A binder for this site has to cover a hydrophobic patch of beta sheet while also satisfying the exposed backbone of a neighbouring loop and strand edge, all between helices rich in lysine and arginine. The target is a UBC core domain-containing protein from Ochrophyta, and the binder is a 72-residue minibinder.

Target sequence: MELSVPDKLQTLKDYRLTIEYKHLKQNAPGGVFVIPSVNHLRIWYGVIFVRRGHYANGVFKFRVELPPDYNDAGTWPIIRFTSSVFNPMVSPITGELDLRSVFPEWLPGKHYMVTALTYLKKVFYMKDFSFPRPANPEAQALFQDDKRGFLERVEACVRESQETVYENEEGSSLRFTEPKPAHDKLREKILGTDQAAKSSLPPTGTRELKVSTAATTGAGEGSTEADRTQEHSGR

Starting binder: MTKKEKLRYMIMAMFQSLVNSELEENPDPEKLERKARSVSVKTEDMSEEELKDFLRLIAASVGLDVDLDDDD

The predicted pose of the binder on its target:
């Protein structure tokens, strides 16, 4: 069977996406989860669970769009938060994460979706922002000149991320659900012989450490002890 | 890439994120390697539907539900 020009193009596109999956498999940042849309291979739905720092307990949903010619040179992924995020590198108007300030070039063989996701995680943990053209100049100015005001705005966006965690949009491949009592058994099955190295993560339906935010949101206030990594909704 | 290969990579990527999050709290690099190998071994012979169920289980462990069906 000889390949037509359209078949060769599809094979090349499939190969490029295979490379992205391989890098995700090897290098996925902790607390960052992404799943492609069932209907569109270049749209991915994601969430980050922030465990420490100023954004601790925040659960921020986002969407990744890979341009049609990804990953030719100059085809940055477009990452847009669908949760409200107050951060110098996230546009307050569109929710877009500014990748170009730190990756002035986007090159095949060097930059991958996981490169962008690693930076996405980093902006929630950075201890300094001094970019010449930040995506959110107000956030950078507050960080530099009125740190208390910055932290109040961050606390507000963290709280909002938790309060909207179960607002799931139709069409999203990732949705948040309430924890179920059987999650311990699920973890044991996932890990197989979980040989008592205690390597399983705590079940989302039980007491939780950093992710105590969402799993019990419906039960308590002031503290969300639900699923520690709860949030979601595709968008 | 086949549907099964895509599902296995997604399982391993989500699991890697889960374990890396655990390592940030309790550093144990050999634990990461054991967990990743265990998942790779367990998924090697799974059918497509078993892989979907396994991915749903991993997602559920962190409070997520994933849509893997082309729609009813």
């Amino acid at each position: 069977m000889e390949l037509s020009v359209p078949d060769k193009l599809q094979t090349l596109k499939d190969y490029r996406l295979t490379i992205e999956y391989k890098h995700l498999k090897q290098n996925a940042p902790g607390g960052v989860f992404v799943i492609p849309s069932v209907n569109h291979l270049r749209i991915w739905y994601g969430v980050i669970f922030v465990r420490r720092g100023h954004y601790a307990n925040g659960v921020f949903k986002f969407r990744v769009e890979l341009p049609p010619d990804y990953n030719d040179a100059g085809t940055w992924p477009i990452i847009r938060f669908t949760s409200s995020v107050f951060n110098p590198m996230v546009s307050p108007i569109t929710g877009e994460l500014d990748l170009r300030s730190v990756f002035p070039e986007w090159l095949p063989g060097k930059h991958y979706m996981v490169t962008a996701l690693t930076y996405l995680k980093k902006v929630f943990y950075m201890k300094d922002f001094s970019f010449p053209r930040p995506a959110n100049p107000e956030a950078q100015a507050l960080f530099q000149d009125d740190k208390r005001g910055f932290l109040e705005r961050v606390e507000a966006c963290v709280r909002e991320s938790q309060e909207t965690v179960y607002e799931n949009e139709e069409g999203s491949s990732l949705r948040f659900t309430e924890p179920k009592p059987a999650h311990d058994k699920l973890r044991e099955k996932i890990l197989g012989t979980d040989q008592a190295a205690k390597s399983s993560l705590p079940p989302t339906g039980t007491r939780e450490l950093k992710v105590s935010t969402a799993a019990t949101t419906g039960a308590g206030e002031g503290s969300t002890e639900a699923d520690r990594t709860q949030e979601h909704s595709g968008r | 890439m086949t549907k099964k290969e895509k599902l296995r990579y997604m399982i391993m990527a989500m699991f890697q994120s889960l374990v890396n999050s655990e390592l940030e709290e309790n550093p144990d690099p050999e634990k990461l390697e054991r967990k990743a190998r265990s998942v790779s071994v367990k998924t090697e012979d799974m059918s497509e539907e078993e892989l979907k169920d396994f991915l749903r289980l991993i997602a559920a462990s962190v409070g997520l539900d994933v849509d893997l069906d082309d729609d009813d």

Every structure and every change in binding here comes from computation, with nothing measured.

In the starting model, the binder's first helix runs from target Tyr21 past the Ala28 to Gly31 loop and Phe33. Its third helix meets target Leu186, Arg187 and Ile190, and a short strand after it pairs with the target's backbone from Ser173 to Thr177. Each mutant is made from, and compared with, the working design, meaning the best one so far.

Changing glutamate 24 to histidine, in the first helix, weakens predicted binding. The glutamate forms a salt bridge with target Lys121, whereas histidine only grazes target Arg51. The binder shifts, and its Glu25 loses a salt bridge to target Arg52. A mostly neutral ring is probably a poor substitute for an acid beside these basic residues.

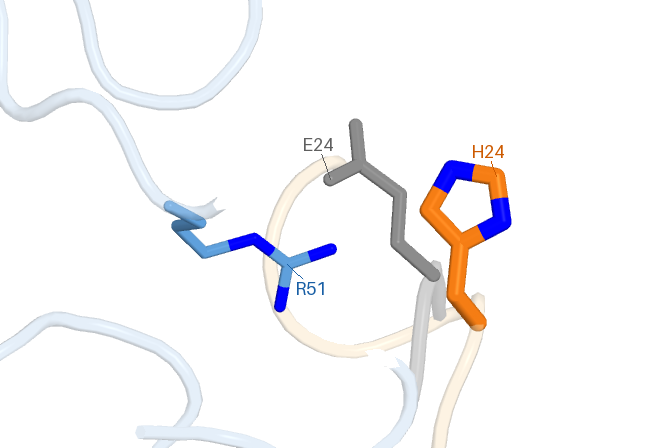
Glutamate 24 to histidine near target Arg51, with the old binder overlaid on the new pose, the old side chain gray, the new one orange and target residues blue. Here and below, any dashes link polar atoms that lie close in one sampled model; some don't hold up in repeat predictions, and the text doesn't count them.

The next mutant combines lysine 35 to leucine, isoleucine 58 to leucine, serine 61 to alanine and leucine 64 to phenylalanine, and predicted binding is weaker. Binder position 35 stays out of steady contact, while 58 and 61 keep their partners. On the binder's strand, Phe64 trades target Phe49 for Leu174, and neighbouring Gly63 loses its backbone hydrogen bond to target Thr177. The larger ring may disturb strand pairing, though its effect is not isolated.

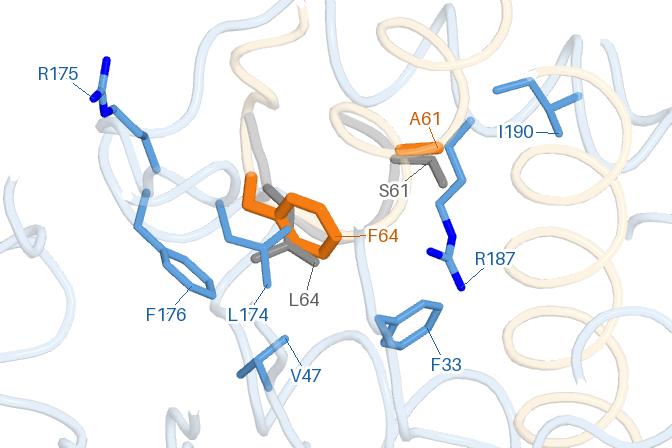
Leucine 64 to phenylalanine and serine 61 to alanine, with target Phe33, Val47, Leu174, Phe176 and Arg187.

Leucine 18 to tryptophan also gives weaker predicted binding. Either side chain reaches from the first helix to target Leu201, but the pose moves, separating binder Leu55 from target Ile35 and binder Val66 from target Leu174. The added bulk seems to cost packing elsewhere without finding a new partner.

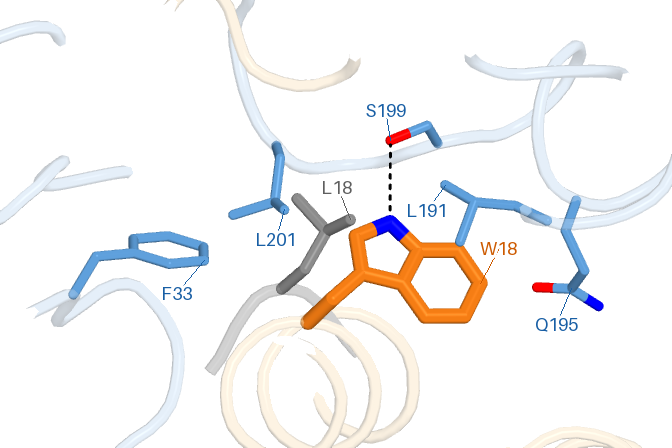
Leucine 18 to tryptophan among target Phe33, Leu191 and Leu201.

With serine 17 to tyrosine and aspartate 67 to threonine, predicted binding is far weaker, and the binder can no longer be placed reliably. Binder Ser17 normally hydrogen bonds to the backbone of target Pro29, Gly31 and Val32, in a spot that probably cannot hold a tyrosine. Binder Asp67 bonds to target Ser173 through its backbone, which threonine could also do, so position 17 is the likelier cause.

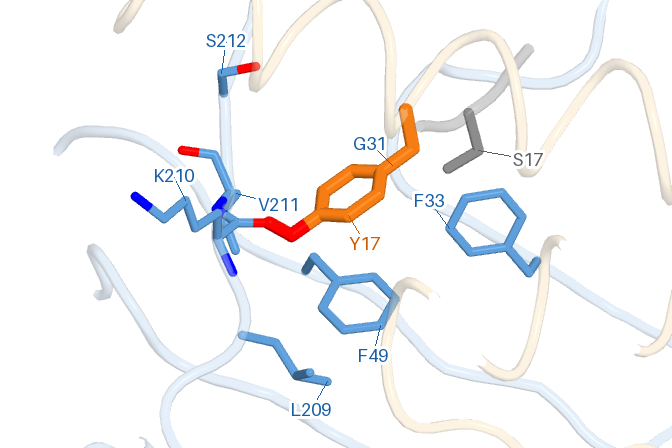
Serine 17 to tyrosine, with target Gly31, Phe33 and Phe49.

Mutating lysine 31 to arginine, lysine 35 to glycine, lysine 42 to glycine and aspartate 69 to glycine makes predicted binding weaker. The second-helix positions have no steady target contact before or after, and position 69 in the tail merely brushes target Val38, so direct contacts explain little. Glycines may loosen the helix, which would fit the shifted pose and binder Leu57 parting from target Ile190.

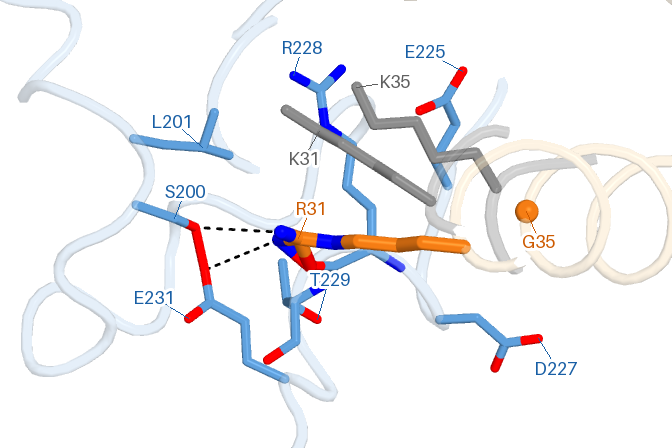
Lysine 31 to arginine and lysine 35 to glycine, with target Ser200, Leu201, Glu225 and Asp227.

Phenylalanine 54 to leucine leaves predicted binding about the same. The pose moves, but neither side chain at this third-helix position steadily engages the target. The starting sequence remains the working design.

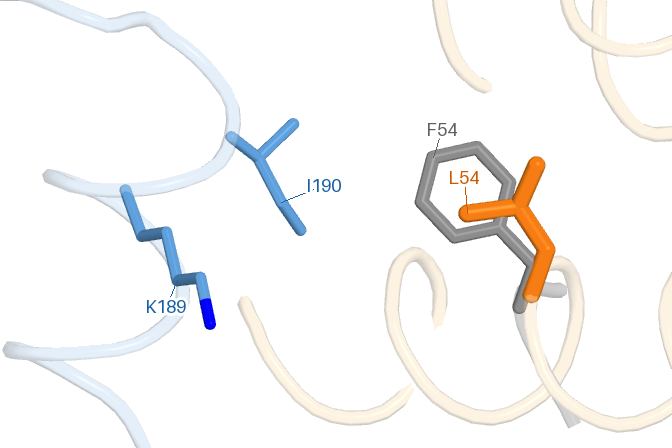
Phenylalanine 54 to leucine, with target Lys189 and Ile190.

Glutamine 16 to arginine makes predicted binding stronger. From the first helix, glutamine only skims target Lys25, Gln26 and Ala28, while arginine settles against them. Its longer chain probably covers the end of this target helix better. The pose adjusts, adding contact between binder Asp67 and target Val38 and shedding some packing elsewhere. Arg16 joins the working design.

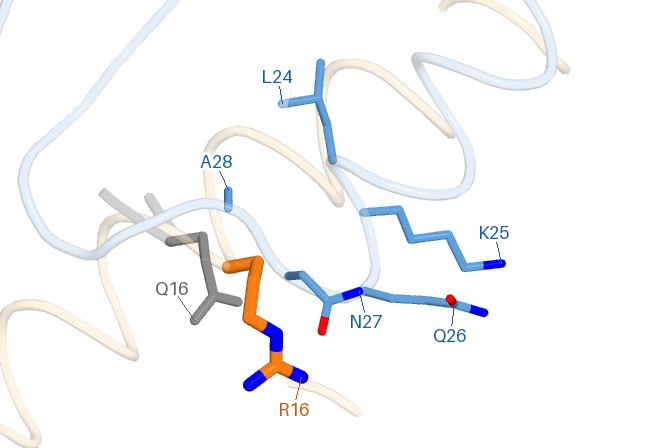
Glutamine 16 to arginine beside target Leu24 through Ala28.

Alanine 13 to aspartate, asparagine 26 to tyrosine, aspartate 65 to leucine and aspartate 71 to leucine together leave predicted binding far weaker, with no dependable pose. Binder Ala13 had rested on target Leu24, where burying a charge should be costly. Binder Asp65 had paired with the backbone of target Arg175 and touched Thr177, while binder positions 26 and 71 had no steady partner. Position 13 is a plausible culprit, but 65 could contribute.

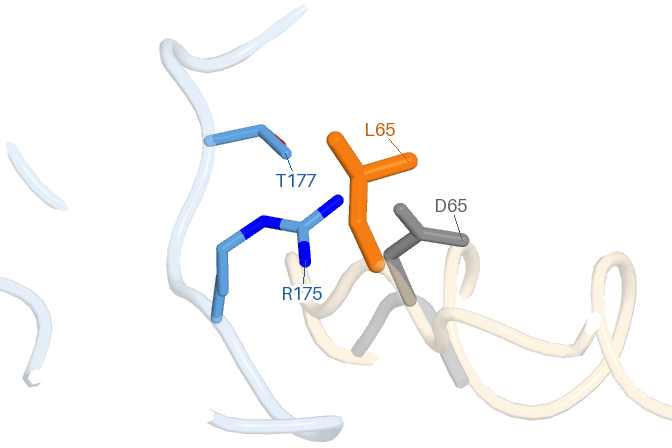
Aspartate 65 to leucine, with target Arg175 and Thr177.

After tyrosine 9 to leucine, predicted binding is essentially unchanged. The tyrosine, early in the first helix, lies against target Tyr21, Lys22 and Lys25; leucine instead meets target Thr18 and Tyr21. Binder Asp65 also gains a salt bridge to target Arg175. The ring appears dispensable, but the working design keeps it.

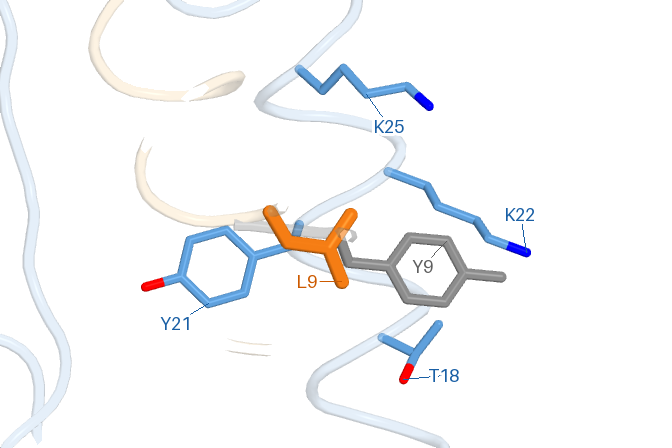
Tyrosine 9 to leucine, with target Thr18, Tyr21, Lys22 and Lys25.

Pairing methionine 10 to glutamine with methionine 14 to phenylalanine strengthens predicted binding. Binder Gln10 gives up packing against target Tyr21, stays on Ile35 and adds a hydrogen bond to the backbone of target Val34. Binder Phe14 covers target Phe33 and Ile35, where methionine reached only Phe33. Further along the helix, Glu24 gains a salt bridge to target Arg52. An amide for exposed backbone and a ring for hydrophobic side chains both make chemical sense, and their effects cannot be separated. Both are carried forward.

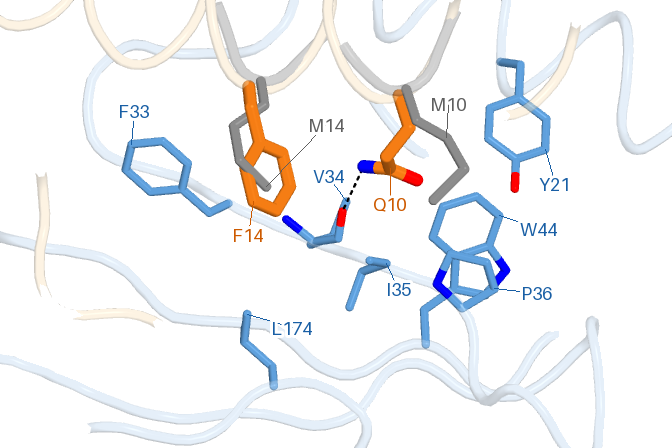
Methionine 10 to glutamine and methionine 14 to phenylalanine, with target Tyr21, Phe33, Val34 and Ile35.

For serine 17 to tyrosine, asparagine 20 to leucine, glutamate 25 to valine and alanine 60 to glycine, predicted binding is far weaker, and no trustworthy pose emerges. Besides its Ser17 hydroxyl, the binder loses the amide that bonds to the backbone of target Ala28 and the acid that pairs with target Arg51 and Arg52. Glycine may also loosen the third helix near target His183. Any of these could matter, though the result echoes the earlier Tyr17 mutant.

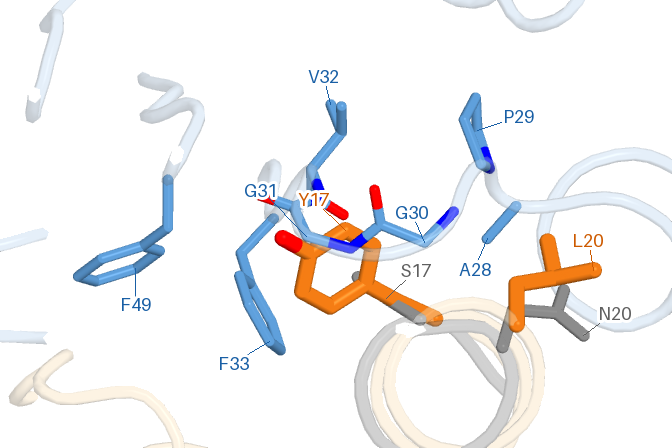
Serine 17 to tyrosine and asparagine 20 to leucine, overlaid on the earlier design's pose beside target Ala28 through Phe33.

Alanine 13 to glutamate with phenylalanine 14 to leucine gives much weaker predicted binding, and the binder's placement becomes uncertain. Judging from the old contacts, a larger, charged residue would now face target Leu24, and less surface would cover target Phe33 and Ile35. Both acids tried at binder position 13 accompany large losses, which suggests a need for something small and nonpolar, although neither is tested alone.

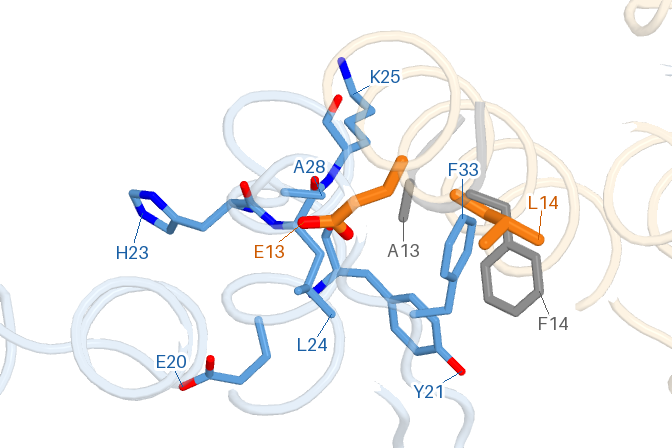
Alanine 13 to glutamate and phenylalanine 14 to leucine, overlaid on the earlier design's pose with target Tyr21, Leu24 and Phe33.

Serine 21 to methionine yields stronger predicted binding. Serine touches target Gly30 and hydrogen bonds to Arg51. Methionine stretches from the first helix across target Gly30, Gly31, Phe33, Phe49 and Arg51, bonding to that arginine through its backbone. A flexible hydrophobic chain probably fills space that serine leaves empty. Among other adjustments, binder Val62 gains contact with target Phe49 and binder Ala60 loses its bond to target His183. The working design takes Met21.

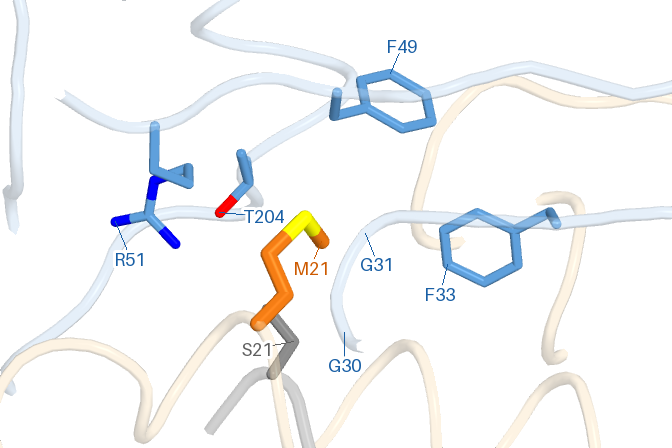
Serine 21 to methionine, with target Gly30, Gly31, Phe33, Phe49 and Arg51.

Predicted binding for the mutation of leucine 57 to proline is weaker. Leucine contacts target Leu186 and Ile190, and proline retains only Leu186. Proline also lacks the backbone NH that a helix uses, so distortion of the third helix may matter more than the missing contact.

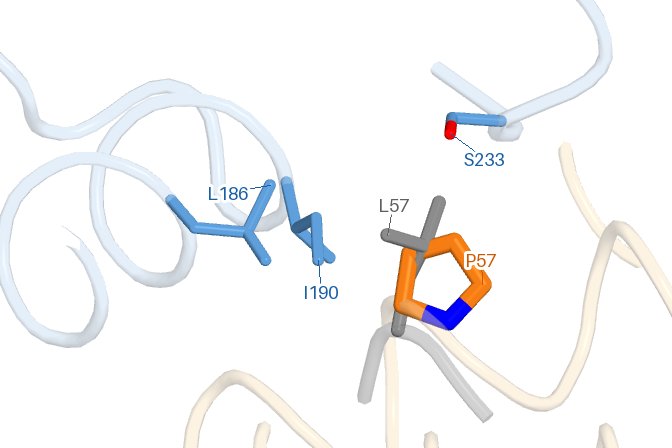
Leucine 57 to proline, with target Leu186 and Ile190.

A mutant carrying serine 17 to leucine, lysine 42 to histidine, valine 62 to tryptophan and glycine 63 to methionine has far weaker predicted binding and no reliable docked position. Binder Lys42 had no steady contact, but the other mutations enlarge residues close against the target: Ser17 at the target's loop, Val62 on target Phe33 and Phe49, and Gly63 at the backbone of target Thr177. Crowding at any of them could explain the result.

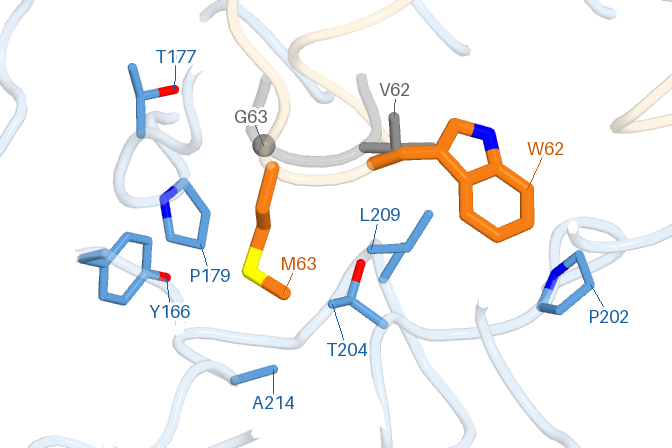
Valine 62 to tryptophan and glycine 63 to methionine, with target Tyr166, Thr177 and Pro179.

Methionine 21 to serine plus glutamate 22 to glutamine weakens predicted binding. Binder position 21 falls back to touching only target Gly30. Binder position 22 loses a salt bridge to target Arg187 and packing against Leu191, leaving a glancing contact with target Gln195. This fits the earlier gain from methionine, though the lost charge may contribute.

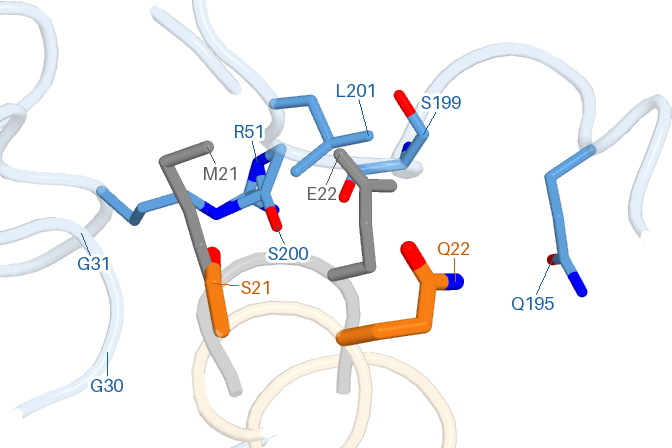
Methionine 21 to serine and glutamate 22 to glutamine, with target Gly30, Gly31, Arg51 and Gln195.

Combining phenylalanine 15 to methionine, lysine 35 to arginine, leucine 57 to glutamine and aspartate 67 to valine makes predicted binding stronger. Binder Lys35 had bonded to the backbone of target Leu191 and paired with Asp194. Arginine instead bonds to the backbone of target Lys189 and Ile190 and lies against Ile190 and Leu191, plausibly capping that helix. Binder Val67 keeps the backbone bond to target Ser173 and trades target Val38 for Arg175. Binder Met15 still meets target Ile190, while binder Gln57, like the proline, keeps only target Leu186. No single mutation can take the credit, and all are retained.

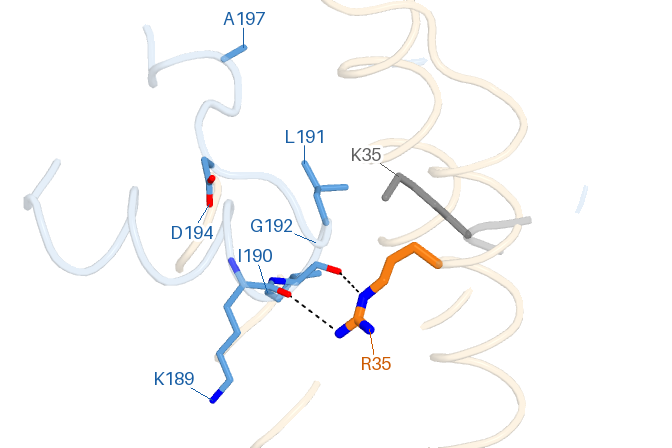
Lysine 35 to arginine, with target Lys189, Ile190, Leu191 and Asp194.

That mutant is the best design overall, with far stronger predicted binding than the start: MTKKEKLRYQIMAFMRSLVNMELEENPDPEKLERRARSVSVKTEDMSEEELKDFLRQIAASVGLDVVLDDDD

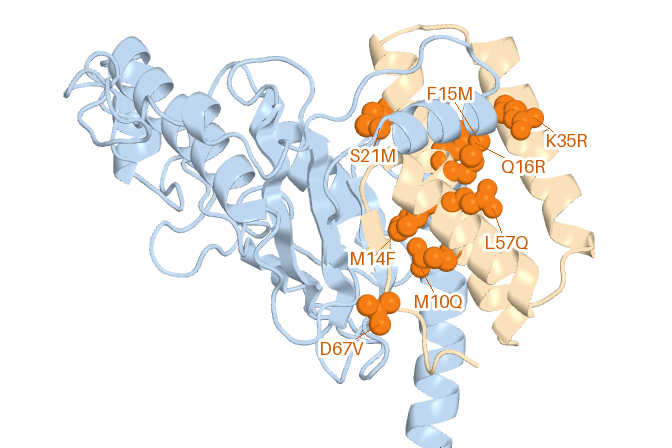
The whole final complex, with the target pale blue, the binder pale orange and side chains that differ from the start as orange spheres.

For this target, the predictions favor hydrophobic cover over its Phe33 and the surrounding sheet, supplied by binder Phe14, Leu18, Met21, Val62, Leu64 and Val66. They also favor polar groups that meet the target's backbone, from binder Gln10, Ser17, Asn20 and Arg35, along with backbone pairing through binder positions 63, 65 and 67. Acids at binder positions 24 and 25 suit target Lys121 and Arg52, while binder Met15 and Ile58 cover target Ile190. The clearest individual gains in predicted binding come from arginine at 16 and methionine at 21.

On the binder, the predictions argue against tryptophan at 18, histidine at 24 and proline at 57. Less directly, since the evidence comes from combined mutations, they favor keeping Ala13 small and uncharged, keeping serine at 17, and avoiding both extra bulk at 62 to 64 and glycines within the helices.